Researcher: The target is a SAV-6107-like HEPN domain-containing protein from Neomicrococcus: MARGIFGTWRANRREAKELGNGVWRRAHDRYVRALDRFHQILEQEAFTEENAEFHNAMVSLANECVDVLPSVRAICVRAQELWPSEENNIPGPGVEIHRELSHTANDLAQAAQALAMAFLQKSSGVVVLDPQESAESGPAASVRRRVAAVTDGVERAEAKLAAVA

The starting minibinder is: MTEIELIQKLWWFSYALYRSVYASKKQLKELIKLYPEVSSFSDTKNPAIRKGKAQAADRAIRVIKMARDNDDDDDDDDD

Here is the predicted structure of the unmutated complex.
């Protein structure tokens, strides 16, 4: 059961107050904006009988990225406790953690871009002319790789936080 | 509006309310009205459409419960 989603809602209100007004809030907000963009692209593209299987797979990936948000937020809250930031400064021990979070948000933004490209290719009906390309290089695979990179990036940020906290 | 469009709209509204930043009593009332409309098409024979409906319904139910549990509503009309 996805009981964690309900707990996430309550935690989000409290954790938003704990993020401060510096780099950790902005890192959190960058992930949220990329998450919003991914969802906006799905909402803008028609869900149809023809694309339902692809659309469902992308919704499943969106849900994975939503499930990552509590971890991103927890990292940012903890980092704000350890290395408070008010503006643009990143305290030395936190630099690597902030870098991993920035890469993670960028990977999610790239996943959203790949999703937009995938819908454009499907709507055009153009067949790929290179029959030797593997199915793993298709539009769905590109989105999956970026979403997997999101999960990997958060795990690296968590590991770096644990090493210095 | 078609069943397919309703499924997508339900999922989108559920995401917006999940974020809580955009939640409002008006949006919650819209979600509560929309959920039964989607559920009334439960007999579609297309498996992919049925899966899309199930994903949207599951998110919507969880969000409705979270919103009602977290709302400091002064309404004393208990069920």
């Amino acid at each position: 059961m996805a009981r964690g989603i309900f707990g996430t809602w309550r935690a989000n209100r409290r954790e938003a107050k704990e993020l401060g007004n510096g780099v950790w809030r902005r890192a959190h907000d960058r992930y949220v904006r990329a998450l919003d963009r991914f969802h906006q692209i799905l909402e803008q593209e028609a869900f149809t009988e023809e694309n339902a299987e692809f659309h469902n797979a992308m919704v499943s990936l969106a849900n994975e990225c939503v499930d990552v948000l509590p971890s991103v937020r927890a990292i940012c809250v903890r980092a704000q406790e350890l290395w408070p930031s008010e503006e643009n400064n990143i305290p030395g021990p936190g630099v690597e953690i902030h870098r991993e979070l920035s890469h993670t948000a960028n990977d999610l933004a790239q996943a959203a871009q790949a999703l937009a490209m995938a819908f454009l290719q499907k709507s055009s009906g153009v067949v790929v002319l290179d029959p030797q390309e593997s199915a793993e290089s298709g539009p769905a695979a590109s989105v999956r790789r970026r979403v997997a990179a999101v999960t990997d990036g958060v795990e690296r940020a968590e590991a770096k936080l644990a090493a210095v906290a | 509006m078609t069943e397919i469009e309703l499924i997508q709209k339900l999922w989108w509204f559920s995401y917006a309310l999940y974020r809580s930043v955009y939640a409002s009593k008006k949006q919650l009332k819209e979600l509560i009205k929309l959920y039964p409309e989607v559920s009334s098409f439960s007999d579609t024979k297309n498996p992919a459409i049925r899966k899309g409906k199930a994903q949207a319904a599951d998110r919507a139910i969880r969000v409705i419960k979270m919103a009602r549990d977290n709302d400091d509503d002064d309404d004393d009309d208990d069920d």

Where does it sit?

Modeller: Its first helix lies along target D36 to E43 and reaches the loop carrying F47. Its third helix meets target A52 to N63 and, farther along, W9. All structures and outcomes here come from computation, not measurement.

Researcher: What about mutating the binder from Q to H at position 8 and Q to F at 55?

Modeller: That is predicted to be very harmful. In the parent, Q8 hydrogen-bonds to the target backbone at L42, E43, E45 and F47, and Q55 rests against target V59. The mutant has no reliable pose, leaving the cause open.

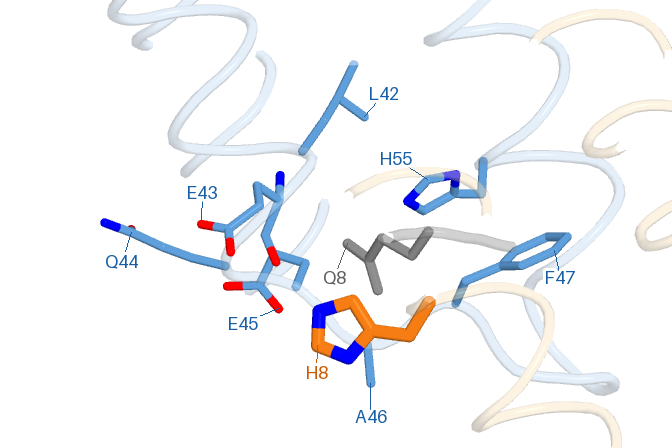
Q to H at position 8, overlaid on the parent's pose near target L42 to F47, with the old side chain gray, the new orange and the target blue. Only one of the repeated predictions is pictured each time, with dashes for its possible hydrogen bonds; the text follows the consensus of the predictions, so the two can differ.

Researcher: And L to E at position 17, with A to L at 67?

Modeller: Binding is predicted to weaken sharply. Binder L17 grazes target W9, and A67 packs against it. Charge or bulk may fit poorly there, but no dependable pose emerges.

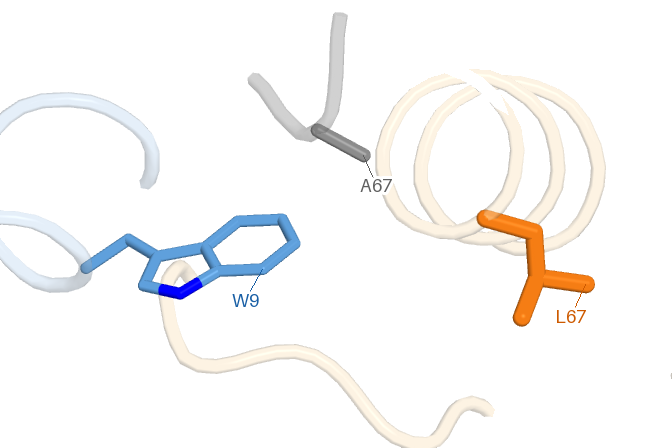
A to L at position 67, overlaid on the parent's pose beside target W9.

Researcher: Q to N at position 8, R to L at 19 and N to S at 70?

Modeller: These are expected to hurt, and the pose is uncertain. Asparagine shortens the reach toward the target backbone, and leucine cannot reproduce binder R19's salt bridge with target D36. Binder N70 has only glancing contacts to lose.

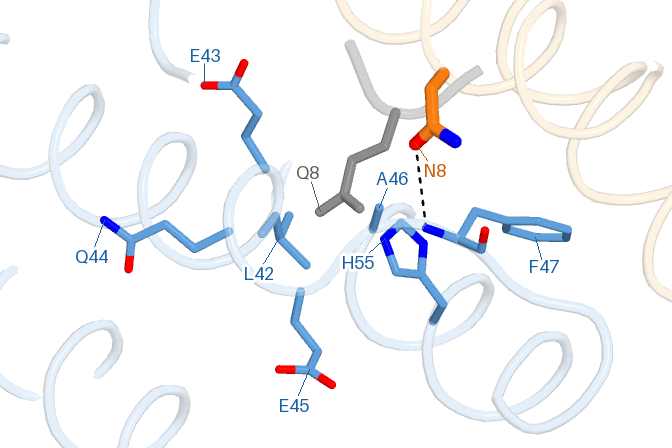
Q to N at position 8, near target L42 to F47 and H55.

Researcher: L to M at position 17 and A to R at 48?

Modeller: This mutant is expected to be a much weaker binder. Binder A48 sits against target A52 and E53, its backbone hydrogen-bonded to N56. With no trustworthy pose, neither mutation can be singled out.

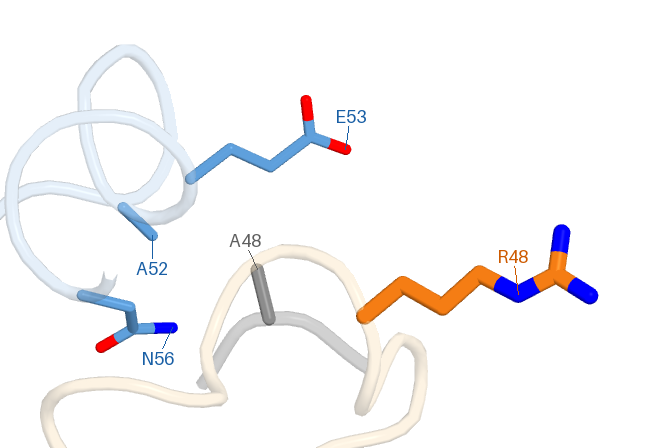
A to R at position 48, overlaid on the parent's pose by target A52, E53 and N56.

Researcher: R to M at position 59 and D to L at 74?

Modeller: The pair is predicted to strengthen binding greatly and becomes the parent. Methionine gives up arginine's hydrogen bond to target N63, while L74, in the binder's acidic tail, gains packing on target W9. The pose shifts, bringing binder V21 against target R13 and binder Q55 against target N56. Nonpolar contact may help, though credit cannot be divided.

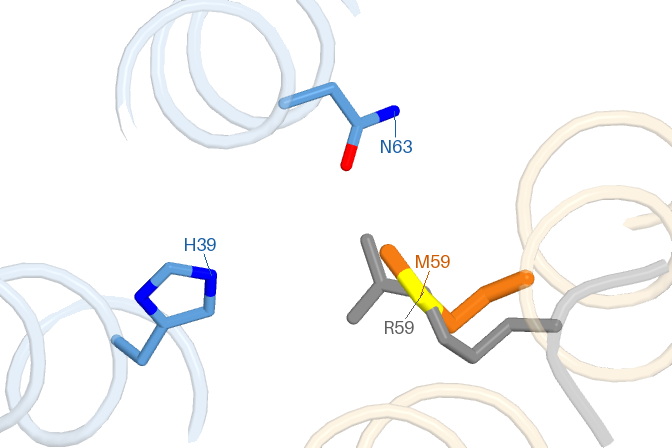
R to M at position 59, near target H39 and N63.

Researcher: S to V at position 20, N to Y at 46 and A to M at 67?

Modeller: They are predicted to be very harmful, with no convincing pose. The parent's loop residues S20 and N46 only brush the target. Enlarging binder A67 may crowd target W9, but again it does not change alone.

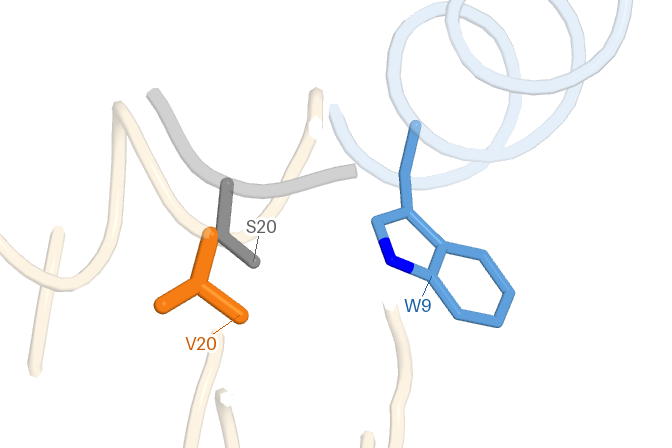
S to V at position 20, beside target W9.

Researcher: Y to N at position 15, S to L at 20 and V to I at 21?

Modeller: A far weaker binder is expected. Binder Y15 hydrogen-bonds to target D36 and packs on H39 and V66, a span asparagine probably cannot cover. The loop near target N12 and R13 changes too, and the pose is unresolved.

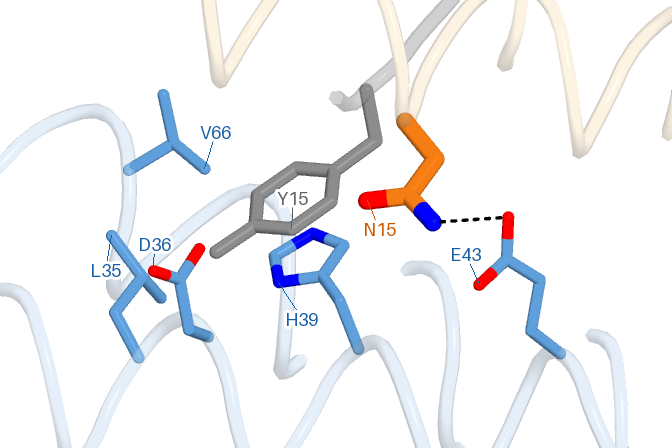
Y to N at position 15, among target L35, D36, H39, E43 and V66.

Researcher: R to Q at position 19 and G to Y at 52?

Modeller: These are predicted to weaken binding severely. The binder moves: Q19 meets target R30 instead of bridging to D36, and Y52 lands on target A116 and M117. Binder Q8 also loses hydrogen bonds to the target backbone. Either lost charge or added bulk could displace it.

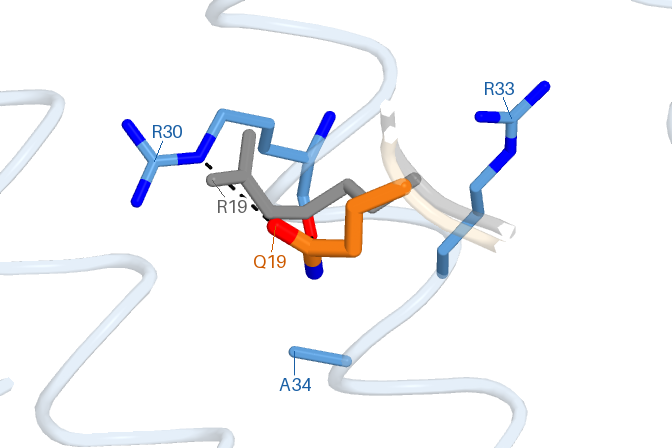
R to Q at position 19, with the parent overlaid on the new pose near target R30, R33 and A34.

Researcher: K to Y at position 51 and G to Y at 52?

Modeller: That is expected to hurt. Position 51 keeps touching target N56, and Y52 gains packing on target F47, H55 and V59. However, binder I7 and Q8 lose their hold on F47, suggesting that the new ring competes with the first helix.

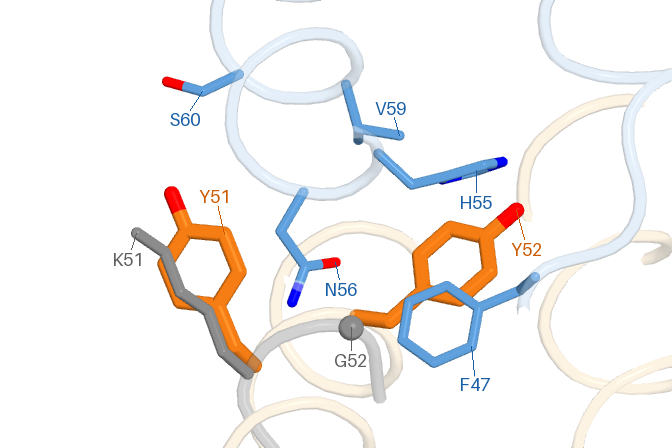
K to Y at position 51 and G to Y at 52, near target F47, H55, N56, V59 and S60.

Researcher: W to F at position 12, A to N at 48 and D to Q at 72?

Modeller: This combination is predicted to be helpful and is carried forward as the parent. Binder F12 still covers target H39, Q40 and E43, and N48 keeps alanine's contacts. Position 72 loses its salt bridge to target R10, while binder Y15 gains a hydrogen bond to target D36's backbone. The contacts do not clearly explain the gain.

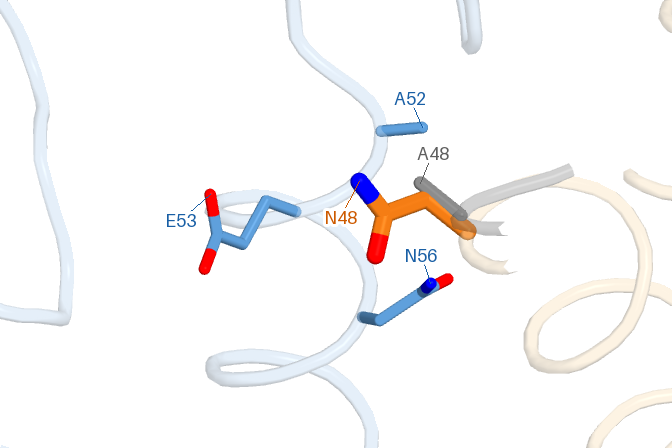
A to N at position 48, beside target A52, E53 and N56.

Researcher: F to R at position 12, A to G at 23 and K to E at 51?

Modeller: These are expected to hurt badly. Binder R12 keeps only target E43, G23 draws away from target W9, and E51 still touches target N56. The pose shifts and binder Q8 loses hydrogen bonds. A broad ring probably suits position 12 better than a flexible charge.

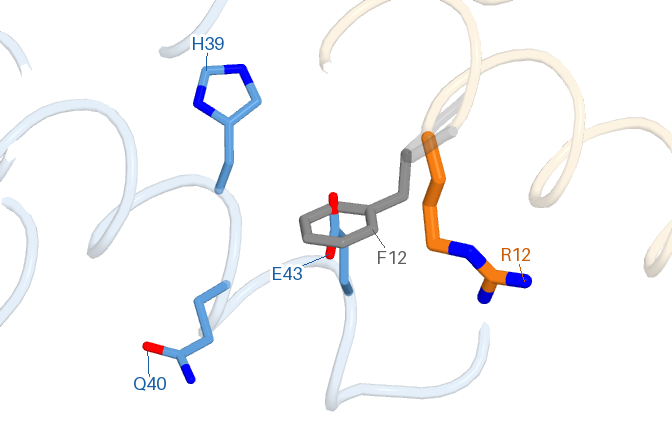
F to R at position 12, near target H39, Q40 and E43.

Researcher: Q to H at position 8 and K to T at 51?

Modeller: Binding is predicted to weaken. Binder T51 retains target N56, but in a shifted pose H8 keeps hydrogen bonds only to target E43 and E45, losing those to L42, F47 and H55. Glutamine's flexible amide seems the better match for this loop.

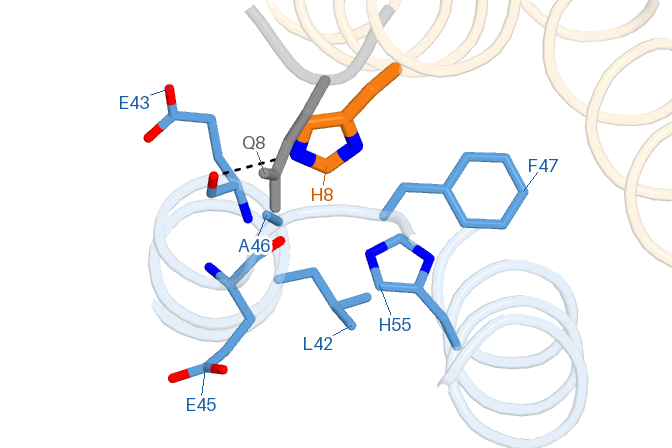
Q to H at position 8, among target L42, E43, E45, A46, F47 and H55.

Researcher: I to M at position 4, A to V at 23 and N to K at 48?

Modeller: They are predicted to be harmless but no real help, so the parent stays. The pose shifts, with binder M4 extending from target F47 to T48 and E49, and V23 leaving target W9. Binder K48 keeps the backbone hydrogen bond to target N56, which needs no particular side chain.

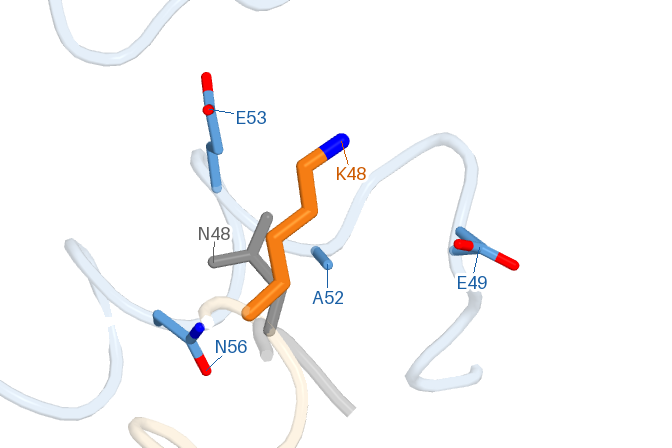
N to K at position 48, near target E49, A52, E53 and N56.

Researcher: V to P at position 21, N to A at 48 and L to D at 74?

Modeller: A weaker binder is expected. Binder P21 loses valine's packing on target N12 and R13, and A48 loses target E53. Position 74 has no stable contact in this parent or the mutant, so any part it plays is unexplained.

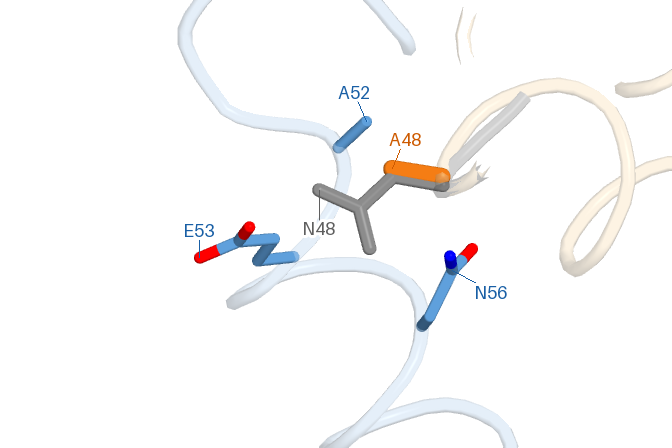
N to A at position 48, beside target A52, E53 and N56.

Researcher: W to M at position 11, S to N at 20 and K to R at 51?

Modeller: These are predicted to be harmful. Binder W11 spans target H39, L42, E43 and V59, whereas methionine reaches only V59, probably underfilling the space. Binder R51 keeps target N56, but the pose shifts and position 20 loses its backbone hydrogen bond to target N12.

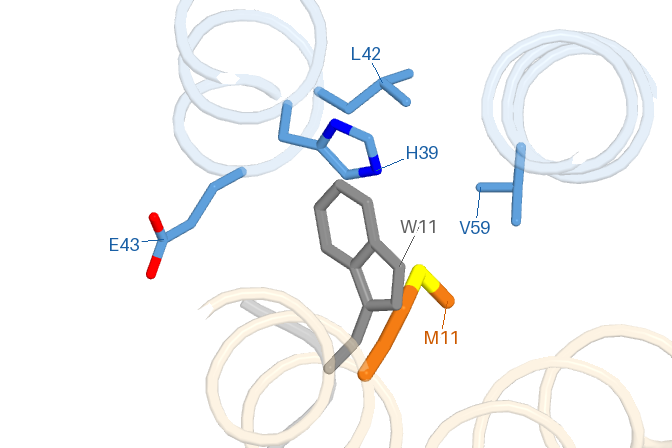
W to M at position 11, among target H39, L42, E43 and V59.

Researcher: Which design comes out best?

Modeller: The one carrying F12, N48, M59, Q72 and L74, expected to be a much stronger binder than the start: MTEIELIQKLWFFSYALYRSVYASKKQLKELIKLYPEVSSFSDTKNPNIRKGKAQAADMAIRVIKMARDNDQDLDDDDD

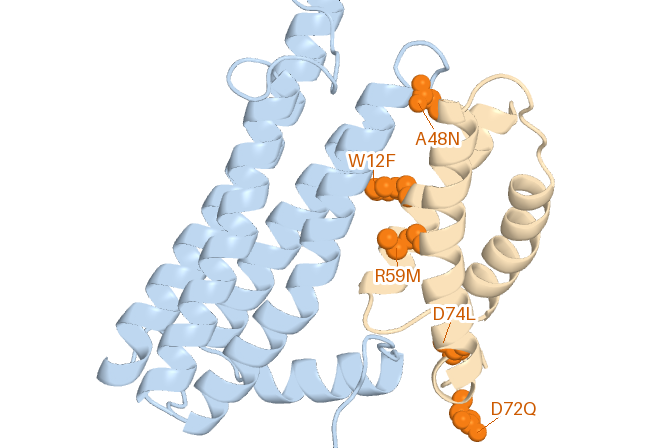
The final complex, with the target pale blue, the binder pale orange and mutated side chains as orange spheres.

Researcher: What does this target want from a binder?

Modeller: The predictions favor keeping the binder's first helix anchored: nonpolar I4 and I7 on target F47, Q8 hydrogen-bonding to the target backbone, aromatic rings at 11, 12 and 15 around target H39, and positive R19 opposite target D36. In the third helix, position 48 bonds to target N56 through its backbone and accommodates asparagine or lysine. Nonpolar binder residues, including A23, M66 and A67, surround target W9, and M59 with L74 is favored as a pair.

The predictions discourage replacing binder Q8, W11, Y15 or R19, putting arginine at 12, or adding bulk at 20, 52 or 67. Every mutant combines mutations, so each single-position preference remains an inference.